# Minibinder design against a Nocardiaceae VOC family protein

The target was a VOC family protein from Nocardiaceae.

Target sequence: MSVNKSNPPFAHPNQVPVGTTPPIFSDTLQIGIIVRNLDETMRTYIDDYGIGPWTVYDFNDETVDEMIVDGAPQRYSMRLATAMIGKLQWELIEPTSGDTIYSRFLAEHGEGVQHIALDVDNYEHTVDRLHALGKKSTQSGRMGGVTYSYFSTESDLKVAIELYSQKLS

Starting binder sequence: NAEEKLKIFLYVGFPLMRKLERKIEELSGGDPDFDIDEAAESDPEFKELMEQFREQMKMMEDLMKQMQ

Structure prediction before any mutation:
């Protein structure tokens, strides 16, 4: 078979049909933005763009259990703030200690969107599908019985993603 | 303190709340007469989601009692 049929252009450029692969994600929950100075950034968001109200959190090893970075225990801390624009949560994160995906993002890229948090119908099945695509958890923690986990999807999705378990305890 | 625990509890509950909202919209189609309890009786997935939500609300009520 000598004819090479590389990925042809979509037949109708105005509309691209859905494929046959079952959907892996069910909702977009949050945009995660890494910043150098939380208070200064919130002030700009509030004063110049009218974004708020904000709720501010201090997270560290007293509030987050089972902190894992690159598959190994790591203690870290951050200040973070959330606000809503429509149904989407905007999350600003100022990393304050530890060698984390947040602090690495700052060092490599500066301030900006680091992750998108997604909802899924079944956390374990979605994690299995990500593993099958060669995507592994890069950072995780447990808070209020819920596990949050980040995945290194940048090469495929052009952004890291965050998933949550559905279990509380 | 309990106030900090409640704030964190609401933070971690956000994904569950969004999932519940989406499922209600999917099942109701925006019908203002949608009956949540009837839907839970006829849809096992939605029933499980409502049970998780009720567990979360019970934990929240217990935390609020500790703040009094």
């Amino acid at each position: 078979m000598s004819v090479n049929k590389s990925n042809p252009p979509f037949a109708h450029p105005n509309q691209v049909p859905v494929g046959t692969t079952p959907p892996i994600f069910s909702d977009t929950l949050q945009i995660g933005i890494i910043v150098r100075n939380l208070d200064e950034t919130m002030r700009t968001y509030i004063d110049d763009y009218g974004i708020g109200p904000w709720t501010v959190y201090d997270f560290n090893d007293e509030t987050v259990d089972e902190m894992i970075v690159d598959g190994a225990p790591q203690r870290y801390s951050m200040r973070l703030a959330t606000a809503m624009i429509g149904k989407l949560q905007w999350e600003l994160i100022e990393p304050t200690s530890g060698d984390t995906i947040y602090s690495r993002f700052l060092a490599e890229h500066g301030e900006g969107v680091q992750h998108i948090a997604l909802d899924v119908d079944n956390y374990e099945h979605t994690v299995d599908r990500l593993h099958a695509l060669g995507k592994k958890s890069t950072q995780s923690g447990r808070m209020g019985g819920v596990t949050y986990s980040y995945f290194s999807t940048e090469s495929d999705l052009k952004v890291a993603i965050e998933l949550y378990s559905q279990k509380l305890s | 303190n309990a106030e900090e625990k409640l704030k964190i509890f609401l933070y971690v509950g956000f994904p569950l709340m969004r999932k519940l909202e989406r499922k209600i919209e999917e099942l109701s189609g925006g019908d203002p007469d949608f009956d949540i309890d009837e839907a839970a009786e006829s849809d096992p997935e939605f029933k499980e989601l409502m049970e998780q939500f009720r567990e979360q609300m019970k934990m929240m009520e217990d935390l609020m009692k500790q703040m009094q």

All structures and binding outcomes here were predicted from models of the target and binder together, and none was measured.

## 1. K7F

In the starting design, the first template, K7 of helix 1 lay against target T55 and Y57 and hydrogen-bonded to the target backbone at V56. Under K7F, predicted affinity fell sharply. The phenylalanine kept only the Y57 contact. Its ring cannot replace lysine's amine as a hydrogen-bond donor, which probably explains the loss.

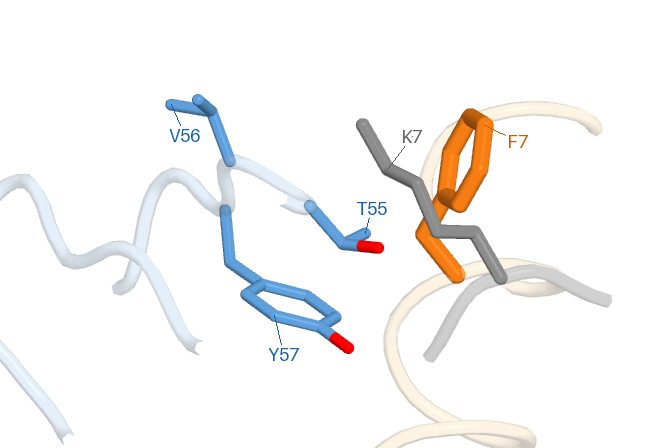
K7F near target T55, V56 and Y57, with the old side chain in gray, the new one in orange and target residues in blue. Each close-up shows one of several predicted models, with close polar atoms joined by dashes; the description keeps to bonds found in a majority of the models.

## 2. I8V

I8 in helix 1 touched target F59, T63 and M143. The I8V substitution was about neutral for predicted affinity, and the template kept isoleucine. Valine still reached F59 and T63 but not M143, so a slightly shorter hydrophobic side chain seemed adequate.

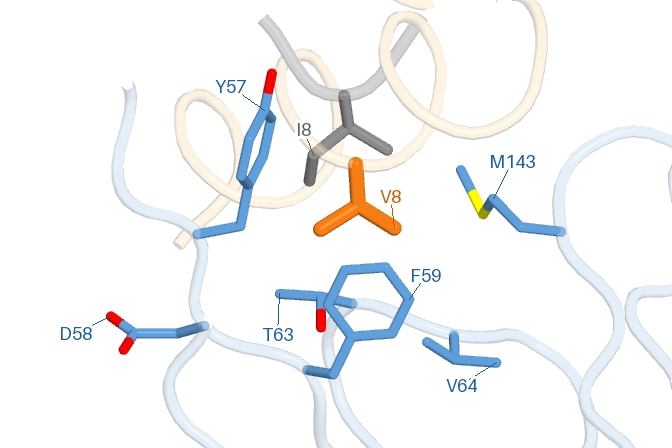
I8V with target F59, T63 and M143.

## 3. K23R

K23 in helix 1 had no consistent contact with the target. According to the structural model, K23R left binding essentially unaffected, and it was not adopted. Arginine kept the positive charge and likewise found no steady partner.

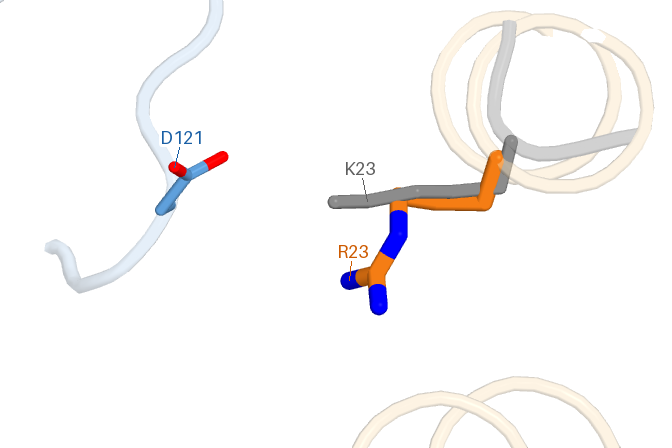
K23R and target D121.

## 4. Y11A

Y11 in helix 1 nestled among target Y57, F59, L80, T82 and M143 and hydrogen-bonded to target E91. Under Y11A, computed affinity dropped steeply. Alanine touched only Y57. The tyrosine probably served as an anchor, filling a largely hydrophobic site with its ring while its hydroxyl met the acid.

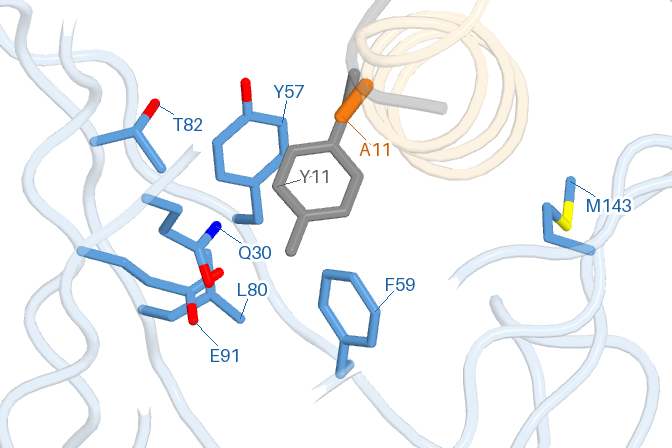
Y11A among target Y57, F59, L80, T82, E91 and M143.

## 5. Q52V

Q52 in helix 3 only grazed target Q166. The Q52V substitution enhanced predicted affinity, and this candidate became the template. Valine rested against target L168, which binder E55 now touched too. A nonpolar partner for that leucine apparently outweighed the contacts that binder K19 lost with target Q166 and binder R22 lost with target S26 and D27.

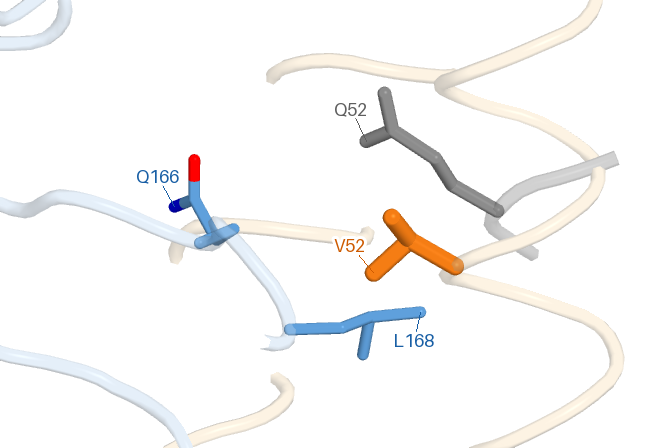
Q52V with target Q166 and L168.

## 6. K19P

K19 in helix 1 lay against target D119, formed a salt bridge with it and hydrogen-bonded to the target backbone at V120. According to the model, K19P greatly decreased binding. The candidate could not be placed reliably on the target. Proline cannot supply those polar bonds, and it may also have distorted the helix.

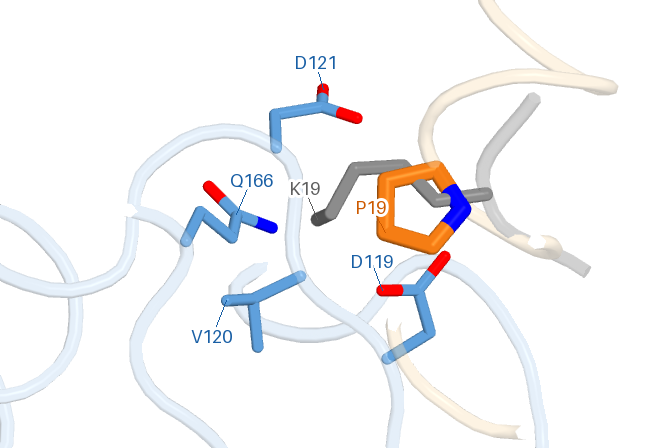
K19P with target D119, V120, D121 and Q166.

## 7. K23Y

In the Q52V template, binder K23 just brushed target D121. Under K23Y, predicted affinity went down. Tyrosine made no lasting contact, so the contacts explain little. Since arginine had been tolerated, a positive charge near this acidic patch may have helped even without a direct bond.

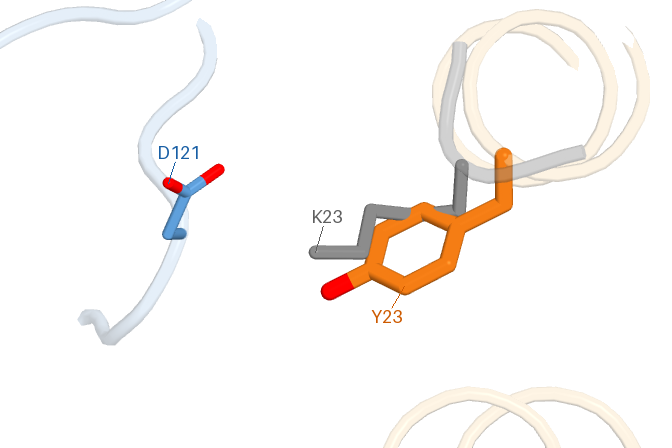
K23Y and target D121.

## 8. P15R

P15 in helix 1 sat against target Y164. The P15R substitution reduced modelled affinity. Arginine touched target L29 and Y164 and hydrogen-bonded to the latter, while binder E55 lost its contact with target L168. The added bond may not have repaid the cost of fitting a long, charged side chain where compact proline had been.

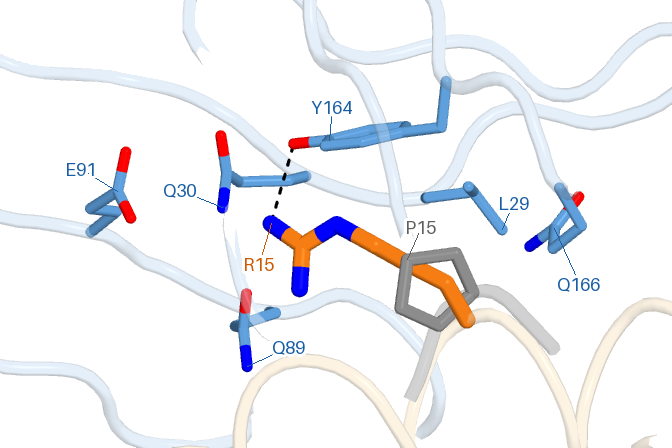
P15R with target L29 and Y164.

## 9. K19H

This change replaced the binder lysine that paired with target D119 and bonded to the backbone of target V120. According to the model, K19H increased binding, and the candidate became the template, with V52 retained.

Histidine gave up the salt bridge but kept the V120 bond, hydrogen-bonded to target D119 and Q166, and lay against both and target D121. Further along the helix, binder F9 and L16 gained contacts with target G144 and V146, respectively. A compact polar ring seemed to fit better than a flexible charged chain, perhaps reseating the helix as well.

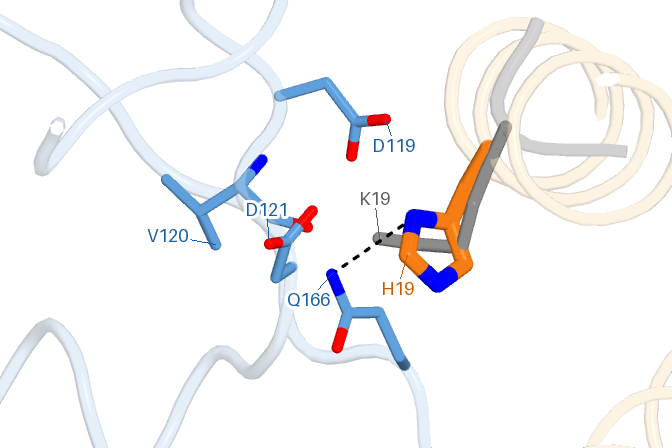
K19H with target D119, V120, D121 and Q166.

## 10. F14Y

F14 in helix 1 lay against target L29, M84 and Q89. Under F14Y, predicted affinity held about steady, and phenylalanine stayed. Tyrosine preserved that packing and added hydrogen bonds to the target backbone at L29 and K87. These may only have offset the cost of stripping water from the hydroxyl.

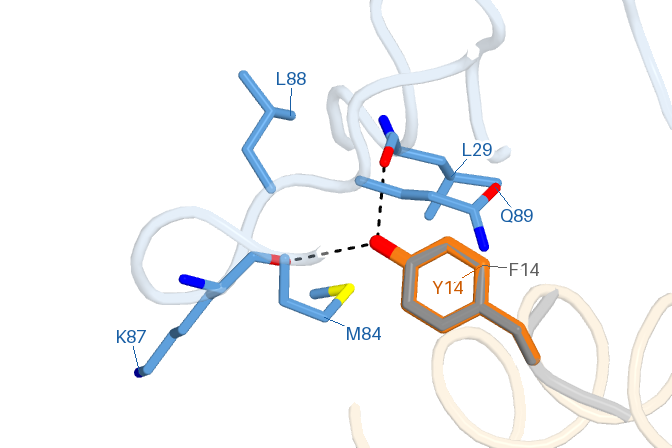
F14Y with target L29, M84, K87 and Q89.

## 11. F9Y

F9 in helix 1 rested on target G144. The F9Y substitution enhanced predicted affinity and joined H19 and V52 in a new template. Tyrosine rested on the same glycine and made no new bond, so its contacts do not account for the gain. A more polar ring may have suited a partly exposed position.

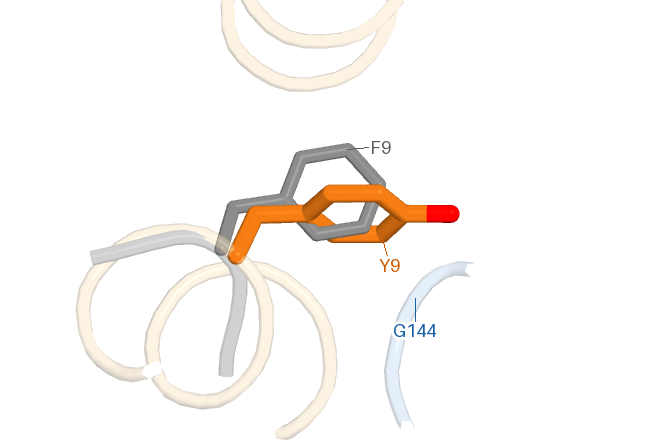
F9Y and target G144.

## 12. E26Q

Binder E26 in helix 1 sat close to target D121, another negative charge. According to the model, E26Q left binding about the same, and it was not kept. Glutamine removed the repulsion and only skimmed D121. Binder H19 hydrogen-bonded to target Q166, but binder K23 lost a salt bridge that it made to D121 in this template, so the effects may have cancelled.

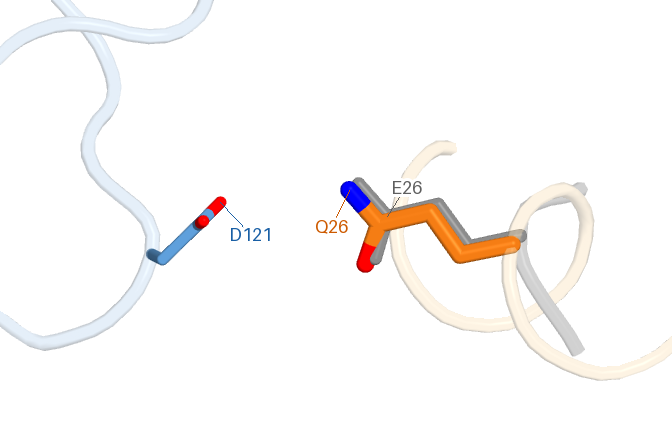
Binder E26Q and target D121.

## 13. K23R

K23R was tried again, now with the binder lysine forming a salt bridge to target D121. Under this change, computed affinity held roughly level, and lysine stayed. Arginine made no steady contact, suggesting that the bridge itself mattered little as long as the charge remained.

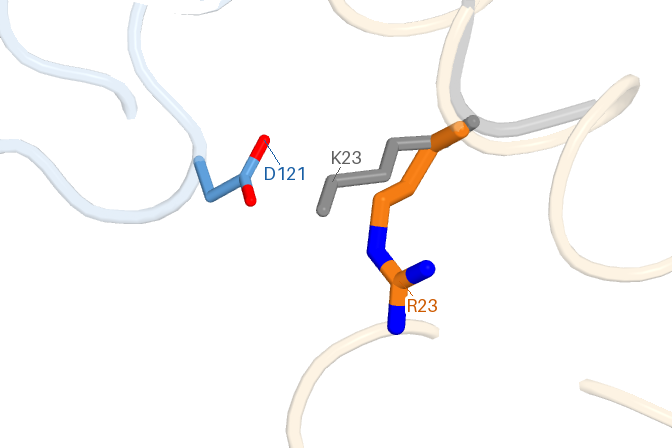
K23R and target D121.

## 14. L16K

L16 in helix 1 leaned on target V146. The L16K substitution reduced predicted affinity. Lysine still touched V146, but a charged chain is probably a poorer partner for valine. The salt bridges from binder K23 to target D121 and from binder E48 to target K167 also disappeared, as did binder E55's contact with target L168.

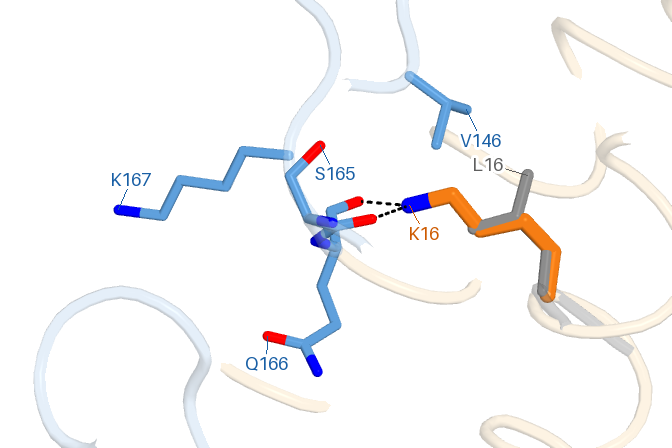
L16K with target V146, Q166 and K167.

## 15. P15N

This candidate replaced the binder proline resting on target Y164 with asparagine. According to the model, P15N decreased binding substantially. Asparagine touched target L29 and Y164 without hydrogen-bonding to either. Binder F14 lost L29, and binder K23 lost its bridge to target D121. Asparagine is small, so bulk alone seems unlikely to be the problem here; an unpaired amide on a hydrophobic surface may have been costly.

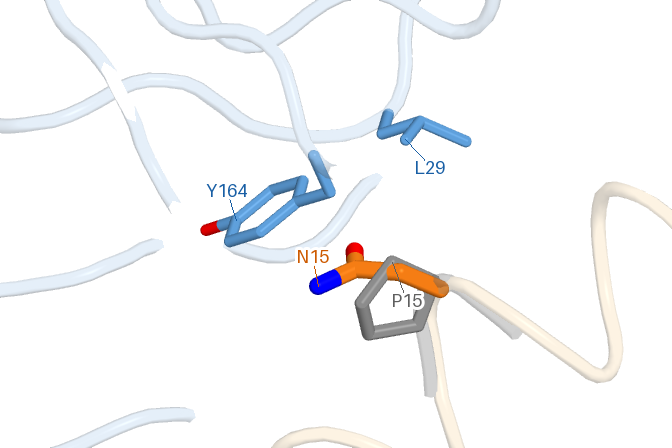
P15N with target L29 and Y164.

## 16. E48G

E48 in helix 3 lay against target K167 and formed a salt bridge with it. Under E48G, predicted affinity hardly moved, and the template kept glutamate. Glycine had no steady contact. The bridge apparently contributed little, as is common for charge pairs exposed to water.

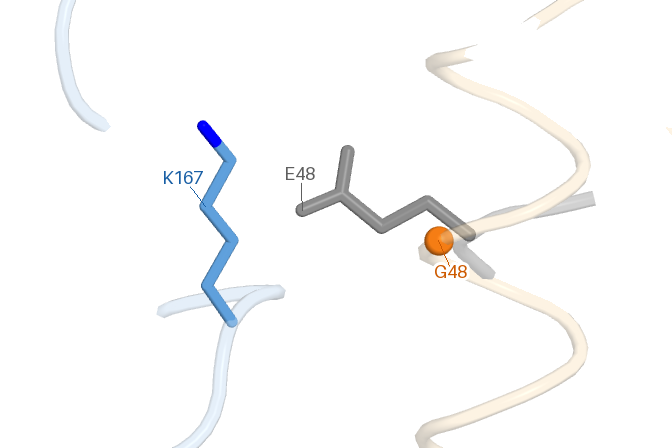
E48G and target K167.

## 17. V12K

V12 in helix 1 sat against target M143 and V146. The V12K substitution lowered modelled affinity. Lysine reached both residues but brought a charge to a nonpolar patch without gaining an acidic partner, a likely penalty.

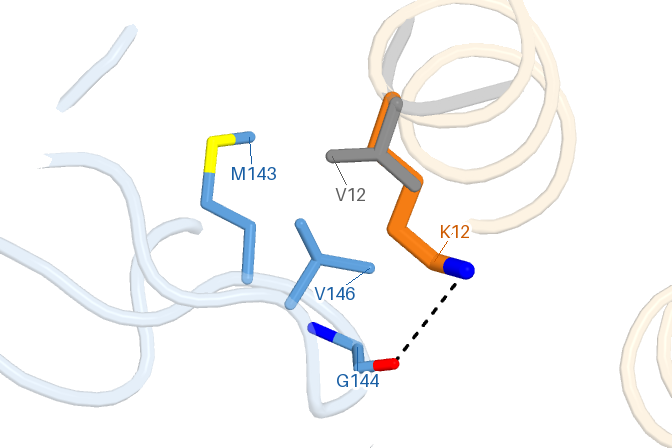
V12K with target M143, G144 and V146.

## 18. F14Y

F14Y was retried on the template carrying Y9, where binder F14 still touched target L29, M84 and Q89. According to the model, binding was again essentially unaffected, and the change was not adopted. Tyrosine kept the packing and once more bonded to the target backbone at L29 and K87, suggesting that the shared ring did most of the work.

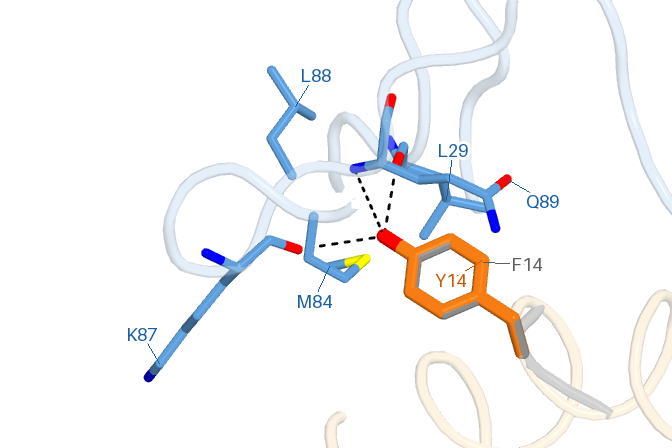
F14Y with target L29, M84, K87 and Q89.

## 19. P15Y

Here tyrosine replaced binder P15, which lay on target Y164. Under P15Y, predicted affinity declined. The ring touched target L29 and Y164, and the side chain hydrogen-bonded to target Q30. As with arginine and asparagine, extra contacts did not make up for the proline, whose compact nonpolar shape or effect on the helix may have suited this surface.

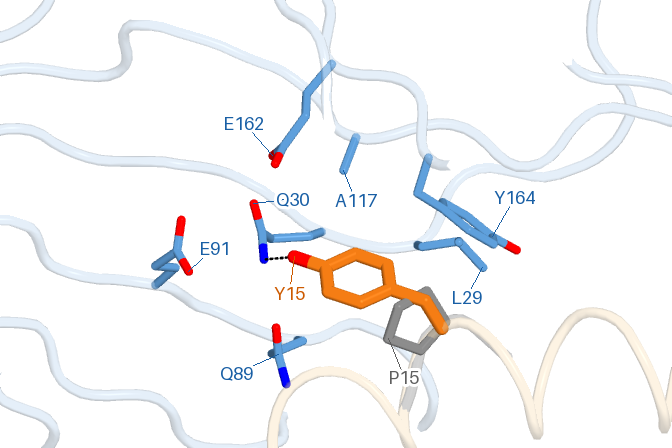
P15Y with target L29, Q30 and Y164.

## Final design

The best design carried Q52V, K19H and F9Y. It was predicted to bind far better than the starting design, and its interface was modelled with confidence.

Final binder sequence: NAEEKLKIYLYVGFPLMRHLERKIEELSGGDPDFDIDEAAESDPEFKELMEVFREQMKMMEDLMKQMQ

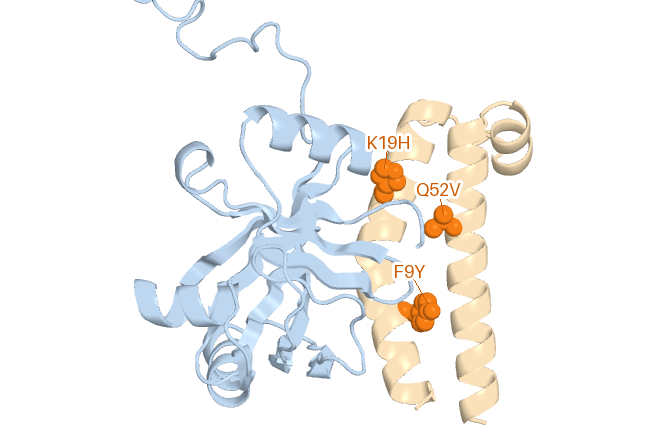
The final complex, with the target in pale blue, the binder in pale orange and side chains that differ from the start as orange spheres.

## What the predictions favored

Helix 1 carried most of the interface. The predictions favored tyrosine at binder position 11, filling the site around target Y57, F59, L80 and M143 and bonding to target E91, and lysine at 7, reaching the target's V56 backbone. Around these, they favored isoleucine or valine at 8, tyrosine at 9, either phenylalanine or tyrosine at 14, proline at 15, and nonpolar side chains at 12 and 16 facing target V146.

Near the target's acidic D119 and D121, histidine was preferred at binder position 19, and lysine or arginine over tyrosine at 23. Binder R18 formed a salt bridge with target D27, and binder R22 with target D119 and D121, though neither arginine was varied. On helix 3, valine at 52 suited target L168, whereas the salt bridge from binder E48 appeared dispensable.

The predictions disfavored phenylalanine at binder position 7, alanine at 11, lysine at 12 or 16, proline at 19, and every replacement tried for P15. Added hydrogen bonds alone did not ensure stronger predicted binding.